# Reshaping an antibody against a DUF309 protein

The target is a DUF309 domain-containing protein from Hyphomicrobiales: MKIVAVEDSLNSDVFRWGIDLFNHGYYWEAHEAWEPLWHAAQQSAQHRQFFKGLILLAAAGVKIREGKRVAAARHAARAAALFRRVALLPSRPF

The starting antibody Fv, with heavy (HC) and light (LC) chains each numbered sequentially: VH: EVQLVESGGGLIQPGGSLRLSCAASGFTFSKSSMSWVRQAPGKGLEWVSVISSSGSTYYADSVKGRFTISRDNSKNTLYLQMSSLRAEDTAVYYCARLHALIMTYWGQGTMVTVSS VL: DIQMTQSPFTLSASVGDRVTITCRASQSIGRFLNWYQQKPGKAPKLLIYAARYLQSGVPSRFSGSESGTDFTLTISSLQPEDFATYYCQQFLRRYYTFGQGTKVEIK

This is the structural model for those sequences.
């Protein structure tokens, strides 16, 4: 999927930065990095759902760090459901 | 244009309390994380506290238990309630808007002086 | 906790000089470091984010780089408006830490 910042090259850099944060295990920070992208994605249901999925994955990581495995699984399940919905939407990702 | 205007600073005795305000405009306040950063006269920057757009709060060790960060999204206003003030809390207090962990905009600051 | 140590504390330079400021993290922080500029009596201003990317409107004479836990800010040809104090800042583990600052002064 092509990642497009809504209006700002900072937001495109921030998306990739969030991936780096997540992959280093900094889940709260990844959540904070991606949350503005979710708020900015008002005109694209695909982007809004995709970023919400990322935020929920980050939240699951935070819950894992806290030892709250039931809450982590719930967040992860919600994220998976959103990613499946994005995969079924017609293009613009299509 | 993003604007952040701090107010509520002044002279206070040790042990006293003070509430700082930061009026925000030019962006969707409710969707931004916000922070307080302070600077003692002639010294460097010191992070004080952060509040996320969802209301989660975190504090520097030096102020934990004495300061409370809060926000009123209906008034586009960030607050810092300070209590049990000490001389080492003397500083200019800045509010800052965060974008993805980056303090992208800063106010001009308000001075808090804690002195007998 | 993560400590950020800047050097030098004060740097004297002339217009046109190449200036290098160093920030060392006490442990690995990846590229999760920002640089801010502060002029006397003014609020700080974001200069560089993610160790090496220039904020919009920042002149190209500014650059950042990293090697391990060492981060550098370089001004390739110092201008009169660049006399200021520079701070590095990390933000990992829900805690923000600034370096002590480097004041760049007229020689």

None of these antibodies has been made or tested, so every structure and binding effect is a computed prediction.

## Round 1

Can a variant with HC p.Leu101Tyr, LC p.Phe32Gly and LC p.Arg94Ser out-bind the starting design, our first reference?

Prediction: No, it falls far short. In the reference, HC Leu101 nestles against target Trp28, Glu29 and Glu32, LC Phe32 covers target Trp17, Asp20, Leu21 and Tyr26, and LC Arg94 meets target Trp28 and Glu29. The variant cannot be placed reliably. Crowding by tyrosine and loss of the phenylalanine ring are both plausible causes.

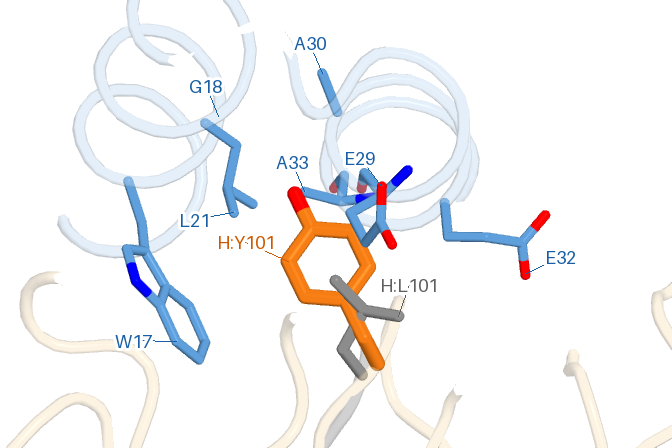
HC p.Leu101Tyr overlaid on the reference pose near target Trp17, Glu29 and Glu32, with the old side chain gray, the new orange and target residues blue. In every panel, a dashed line is a polar contact in that particular model; the text follows the consensus of the predictions, so the two can differ.

## Round 2

Do LC p.Tyr49Ala and LC p.Arg94Leu reduce predicted affinity?

Prediction: Yes, sharply. Framework residue LC Tyr49 touches target Leu10 and hydrogen-bonds to target Asp13, a bond alanine's side chain cannot make. Leucine also removes a charge from CDR-L3. No dependable pose emerges, and the two effects cannot be separated.

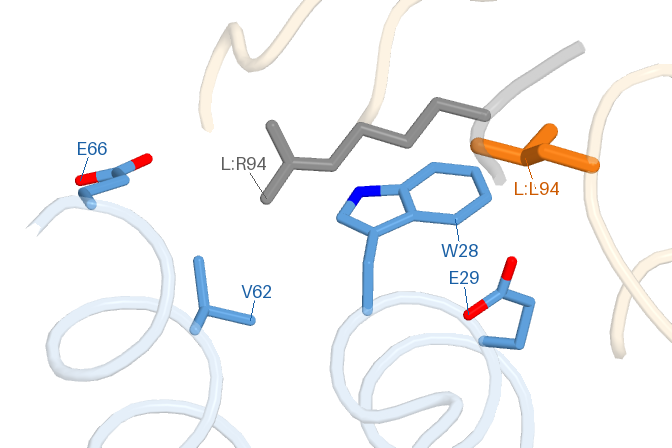
LC p.Arg94Leu with target Trp28, Glu29 and Glu66.

## Round 3

Does a variant with HC p.Leu101His and LC p.Tyr49His outperform the reference at binding?

Prediction: No, it underperforms badly. Its position on the target is uncertain. Histidine may be too polar to replace the CDR-H3 leucine beside target Trp28, or too short to replace tyrosine at target Asp13.

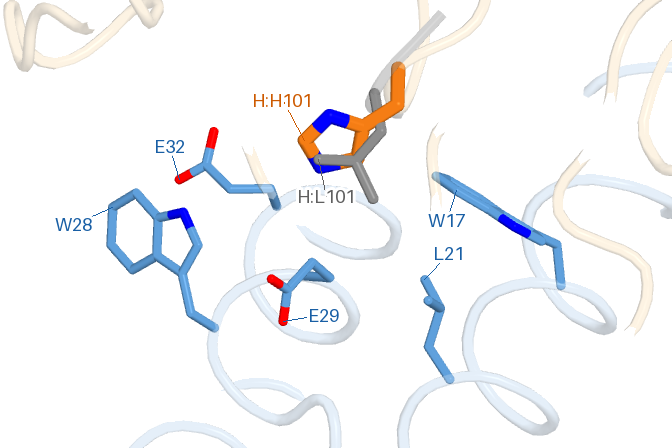
HC p.Leu101His with target Trp28, Glu29 and Glu32.

## Round 4

Should we expect HC p.Leu101Asn and HC p.Thr104Leu to leave binding intact, or change it?

Prediction: Change it, much for the worse. No convincing complex forms in the model. Since HC Thr104 only grazes target Leu10, suspicion falls on exchanging the well-packed HC Leu101 for a polar amide, though neither replacement is isolated.

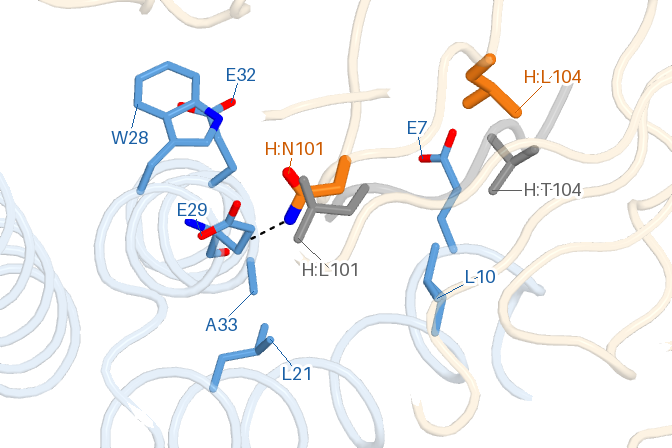
HC p.Leu101Asn and HC p.Thr104Leu with target Leu10, Trp28 and Glu29.

## Round 5

For binding, is HC p.Tyr58Asp an upgrade or a downgrade?

Prediction: A steep downgrade. This CDR-H2 tyrosine lies against target Trp28 and hydrogen-bonds to it. A short, charged aspartate probably cannot cover that aromatic surface, and the variant finds no trustworthy pose.

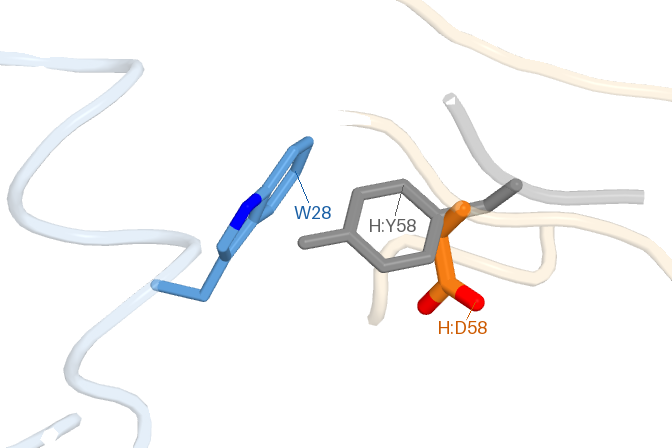
HC p.Tyr58Asp with target Trp28.

## Round 6

Is binding gained or reduced with LC p.Phe91Ser?

Prediction: Greatly reduced. In CDR-L3, LC Phe91 rests on target Trp17. With small, polar serine the placement becomes unreliable, suggesting that the starting design depends on this aromatic contact.

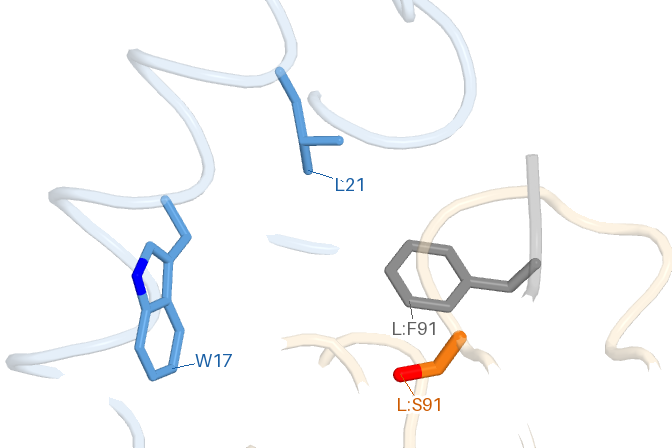
LC p.Phe91Ser with target Trp17 and Leu21.

## Round 7

Can a variant with HC p.Lys31Arg and HC p.Ile102Leu out-bind the reference?

Prediction: Yes, it can, and it becomes the reference. Both conservative replacements keep their partners, target His39 for HC Arg31 in CDR-H1 and target Trp17 for HC Leu102 in CDR-H3. Elsewhere, HC His99 loses its hydrogen bond to target Asn11, and LC Tyr49 its packing against target Asp13. These contacts do not explain the gain.

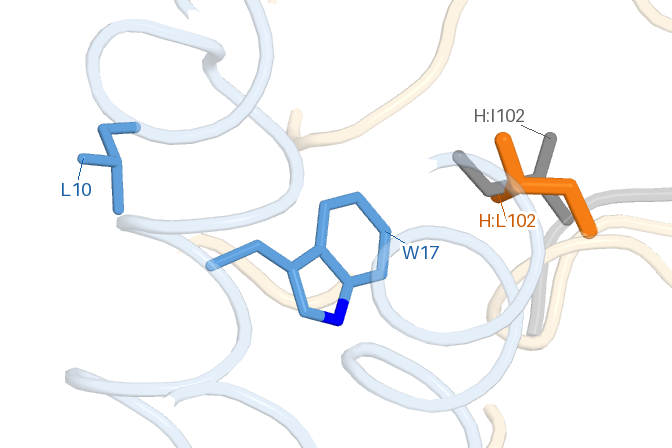
HC p.Ile102Leu with target Leu10 and Trp17.

## Round 8

Does LC p.Arg94Thr reduce predicted affinity?

Prediction: No, it raises it, and the replacement is kept. Arginine leans on target Trp28, forms a salt bridge with target Glu66 and bonds through its backbone to target Glu29. Threonine merely brushes target Tyr26, but the antibody shifts.

HC Arg31 leaves target His39 for a backbone hydrogen bond with target Trp28, while HC His99 settles against target Glu32 and bonds to its backbone. HC Ser33 and Ser53 lose their hydrogen bonds to target Glu32 and Glu35. The benefit probably comes from the new pose as a whole.

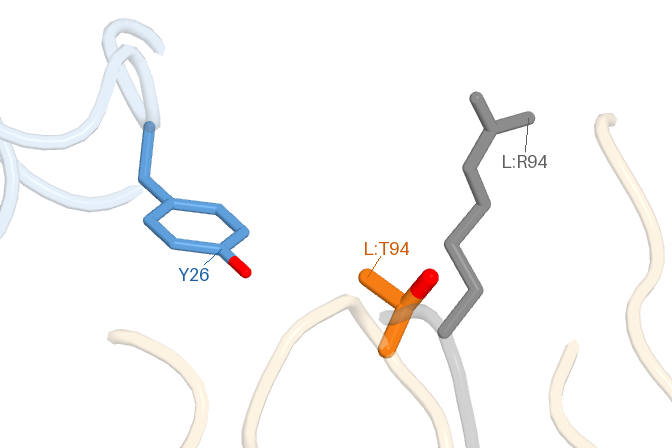
LC p.Arg94Thr near target Tyr26, with the old binder overlaid on the new pose.

## Round 9

Does a variant with LC p.Tyr49Arg and LC p.Phe91Val outperform the reference at binding?

Prediction: No, it underperforms. Both original rings press against target Trp17, whereas arginine only skims target Asp13 and Val14, and valine target Trp17 and Tyr26. HC Leu102 also loses target Trp17. New packing by HC Leu101 and LC Phe32 apparently fails to compensate.

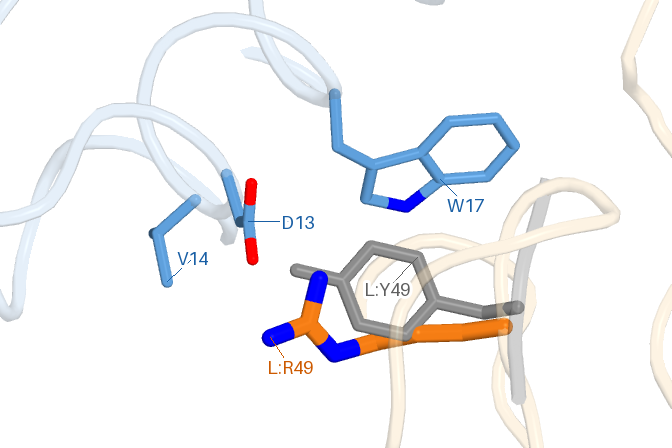
LC p.Tyr49Arg with target Asp13, Val14 and Trp17.

## Round 10

Should we expect HC p.Ser53Pro, HC p.Met103Phe and LC p.Tyr53Arg to leave binding intact, or change it?

Prediction: Change it, greatly for the worse. Proline meets target Trp28 more fully than serine, and HC position 103 makes no lasting contact either way. In CDR-L2, LC Arg53 keeps tyrosine's contacts with target Asp13 and Arg16 but loses target Trp17. It forms a salt bridge with target Asp20 as LC Arg31 loses its own, so aromatic packing may be sacrificed for no net gain in charge pairing.

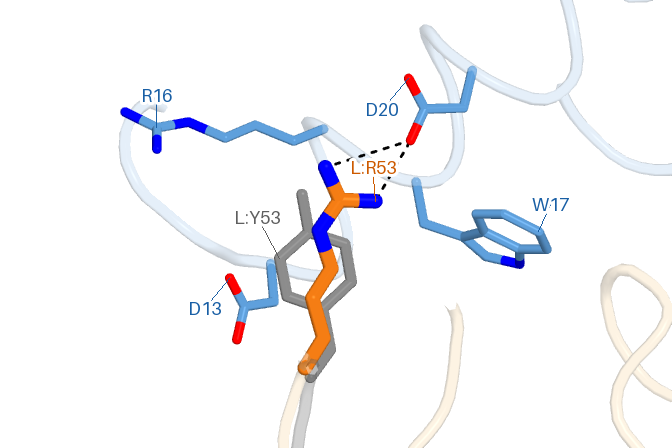
LC p.Tyr53Arg with target Asp13, Arg16, Trp17 and Asp20.

## Round 11

For binding, is combining HC p.Ser53Pro, HC p.His99Tyr and LC p.Phe91Ser an upgrade or a downgrade?

Prediction: An upgrade, and all three carry forward. HC Tyr99 preserves histidine's contacts with target Glu32, and its larger ring reaches target Pro36. Proline, like serine, hardly meets target Trp28. LC Ser91 gives up target Trp17, which HC Leu101 now touches. That contact and the shifted pose may explain why the replacement that hurts in round 6 is tolerated here, but no single change can claim the gain.

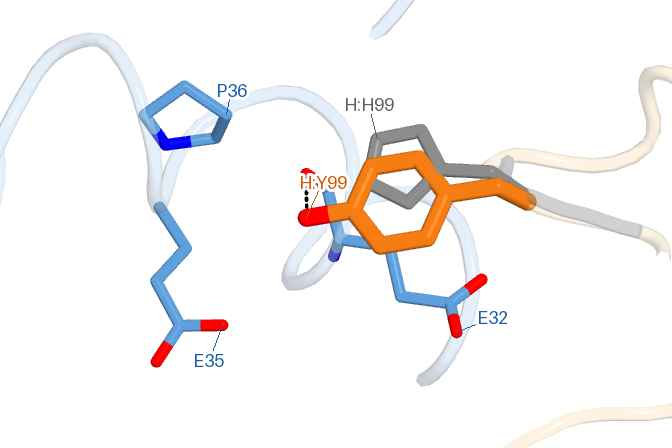
HC p.His99Tyr with target Glu32, Glu35 and Pro36.

## Round 12

Is binding gained or reduced with LC p.Tyr49Arg alone?

Prediction: Reduced. Tyrosine's contact with target Trp17 gives way to a salt bridge with target Asp13, and LC Tyr53 parts from target Arg16. Pairing charges means stripping water from them, so the bridge may not repay the lost packing.

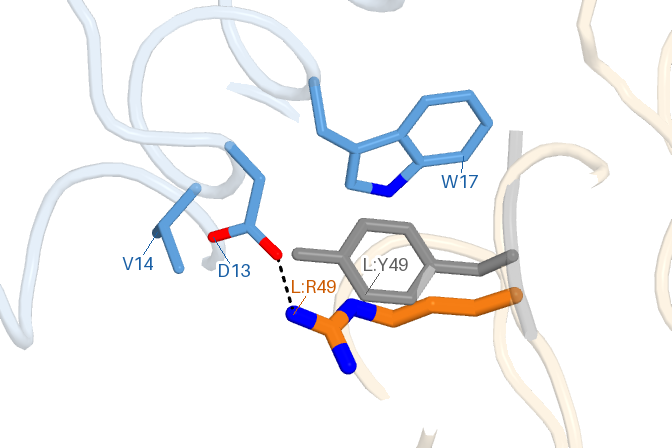
LC p.Tyr49Arg with target Asp13, Val14 and Trp17.

## Round 13

Can a variant with HC p.Leu101Ala, LC p.Arg31Glu and LC p.Phe32Trp out-bind the reference?

Prediction: No, it falls far short. Without a credible pose, any cause is conjecture. Alanine shortens a side chain that spans target Trp17, Leu21, Tyr26 and Glu29. In CDR-L1, glutamate could repel arginine's partner, target Asp20, and tryptophan may overfill phenylalanine's place beside target His24 and Tyr26.

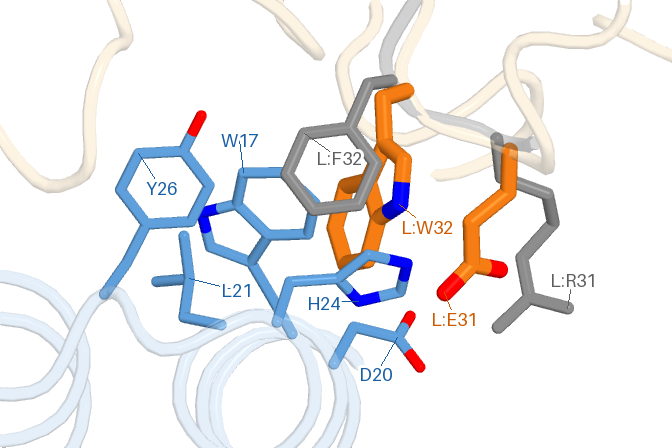
LC p.Phe32Trp and LC p.Arg31Glu overlaid on the reference pose near target Trp17, Asp20, His24 and Tyr26.

## Round 14

Do HC p.Leu98Asn and HC p.Tyr99Arg reduce predicted affinity?

Prediction: Yes, they reduce it. HC position 98 stays at the fringe of target Glu32. HC Arg99 retains the contacts with that glutamate but trades target Pro36 for a salt bridge with target Glu35, while HC Arg31 gains a hydrogen bond to target His31. A ring against proline may be worth more than these polar additions.

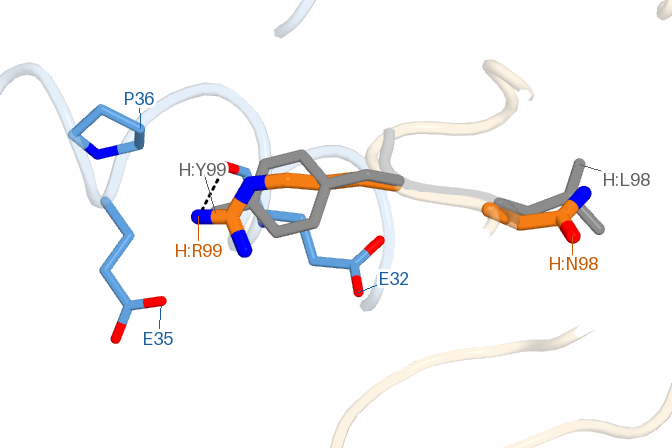
HC p.Tyr99Arg and HC p.Leu98Asn with target Glu32, Glu35 and Pro36.

## Round 15

Does a variant with HC p.Tyr99Lys, HC p.Ala100Asn and LC p.Tyr53Ile outperform the reference at binding?

Prediction: No, it underperforms by a wide margin. Lysine loses tyrosine's hold on target Glu32 and Pro36, and asparagine lacks alanine's backbone hydrogen bonds to target Trp17 and Glu32. The pose moves, isoleucine exchanges target Arg16 for Val14 and Trp17, and HC Leu101 and Leu102 both leave that tryptophan. An unseated CDR-H3 is a likely explanation.

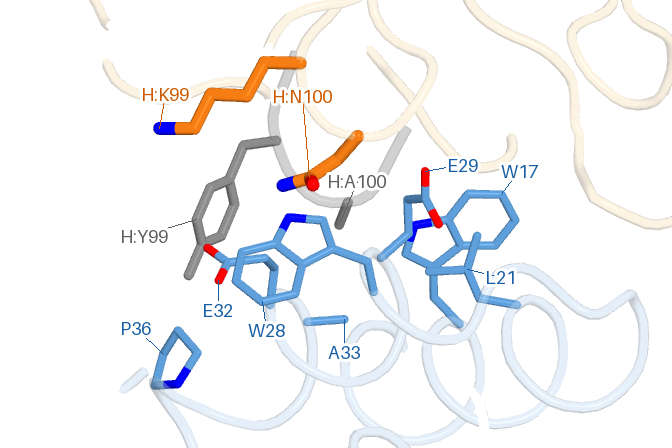
HC p.Ala100Asn and HC p.Tyr99Lys with target Trp17, Glu29, Glu32 and Pro36.

## Round 16

Should we expect LC p.Gly30Asp to leave binding intact, or change it?

Prediction: Leave it about intact, so the reference stands. Glycine has no stable partner, whereas aspartate hydrogen-bonds to target His24. HC Arg31 also gains polar contacts with target His31 and Glu35. Competition from water may cancel their value.

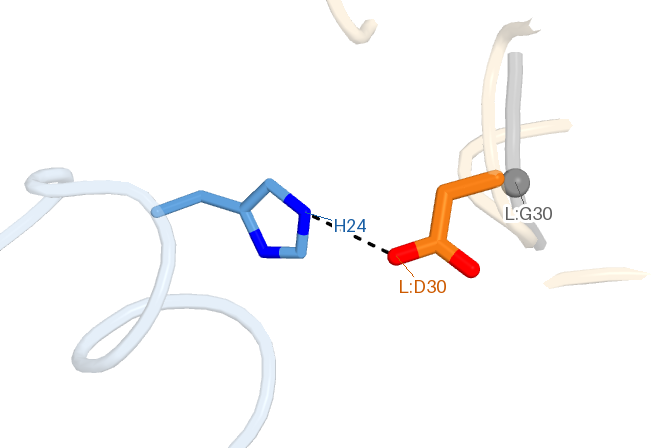
LC p.Gly30Asp with target His24.

## What the target wants

The best design comes from round 11 and carries HC p.Lys31Arg, p.Ser53Pro, p.His99Tyr and p.Ile102Leu with LC p.Phe91Ser and p.Arg94Thr. It is predicted to bind far better than the start, with moderate confidence in its modelled interface.

Its sequence: VH: EVQLVESGGGLIQPGGSLRLSCAASGFTFSRSSMSWVRQAPGKGLEWVSVISPSGSTYYADSVKGRFTISRDNSKNTLYLQMSSLRAEDTAVYYCARLYALLMTYWGQGTMVTVSS VL: DIQMTQSPFTLSASVGDRVTITCRASQSIGRFLNWYQQKPGKAPKLLIYAARYLQSGVPSRFSGSESGTDFTLTISSLQPEDFATYYCQQSLRTYYTFGQGTKVEIK

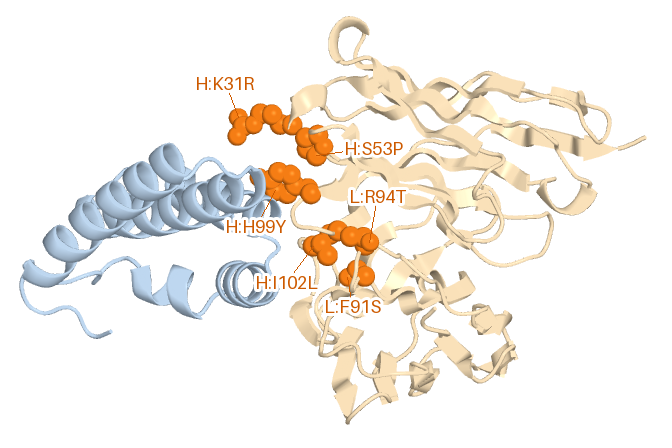
The final complex, with the target pale blue, the binder pale orange and side chains that differ from the start as orange spheres.

The predictions favor surrounding target Trp17 with nonpolar and aromatic side chains: HC Leu101 and Leu102, and LC Phe32, Tyr49 and Ala50. Nearby, they favor a ring at HC 99 for target Pro36, a small residue at HC 100 whose backbone can reach target Trp17 and Glu32, tyrosine at LC 53 for target Asp13 and Arg16, and a positive charge at LC 31 for target Asp20. Backbone hydrogen bonds from HC Arg31 to target Trp28 and from LC Arg93 to target Tyr26 complete the interface, and threonine is preferred to arginine at LC 94.

The predictions disfavor trading packed rings for salt bridges, and every variant replacing HC Leu101 fares far worse. Most of these preferences are inferred from grouped replacements, and as LC position 91 shows, they can change with the surrounding design.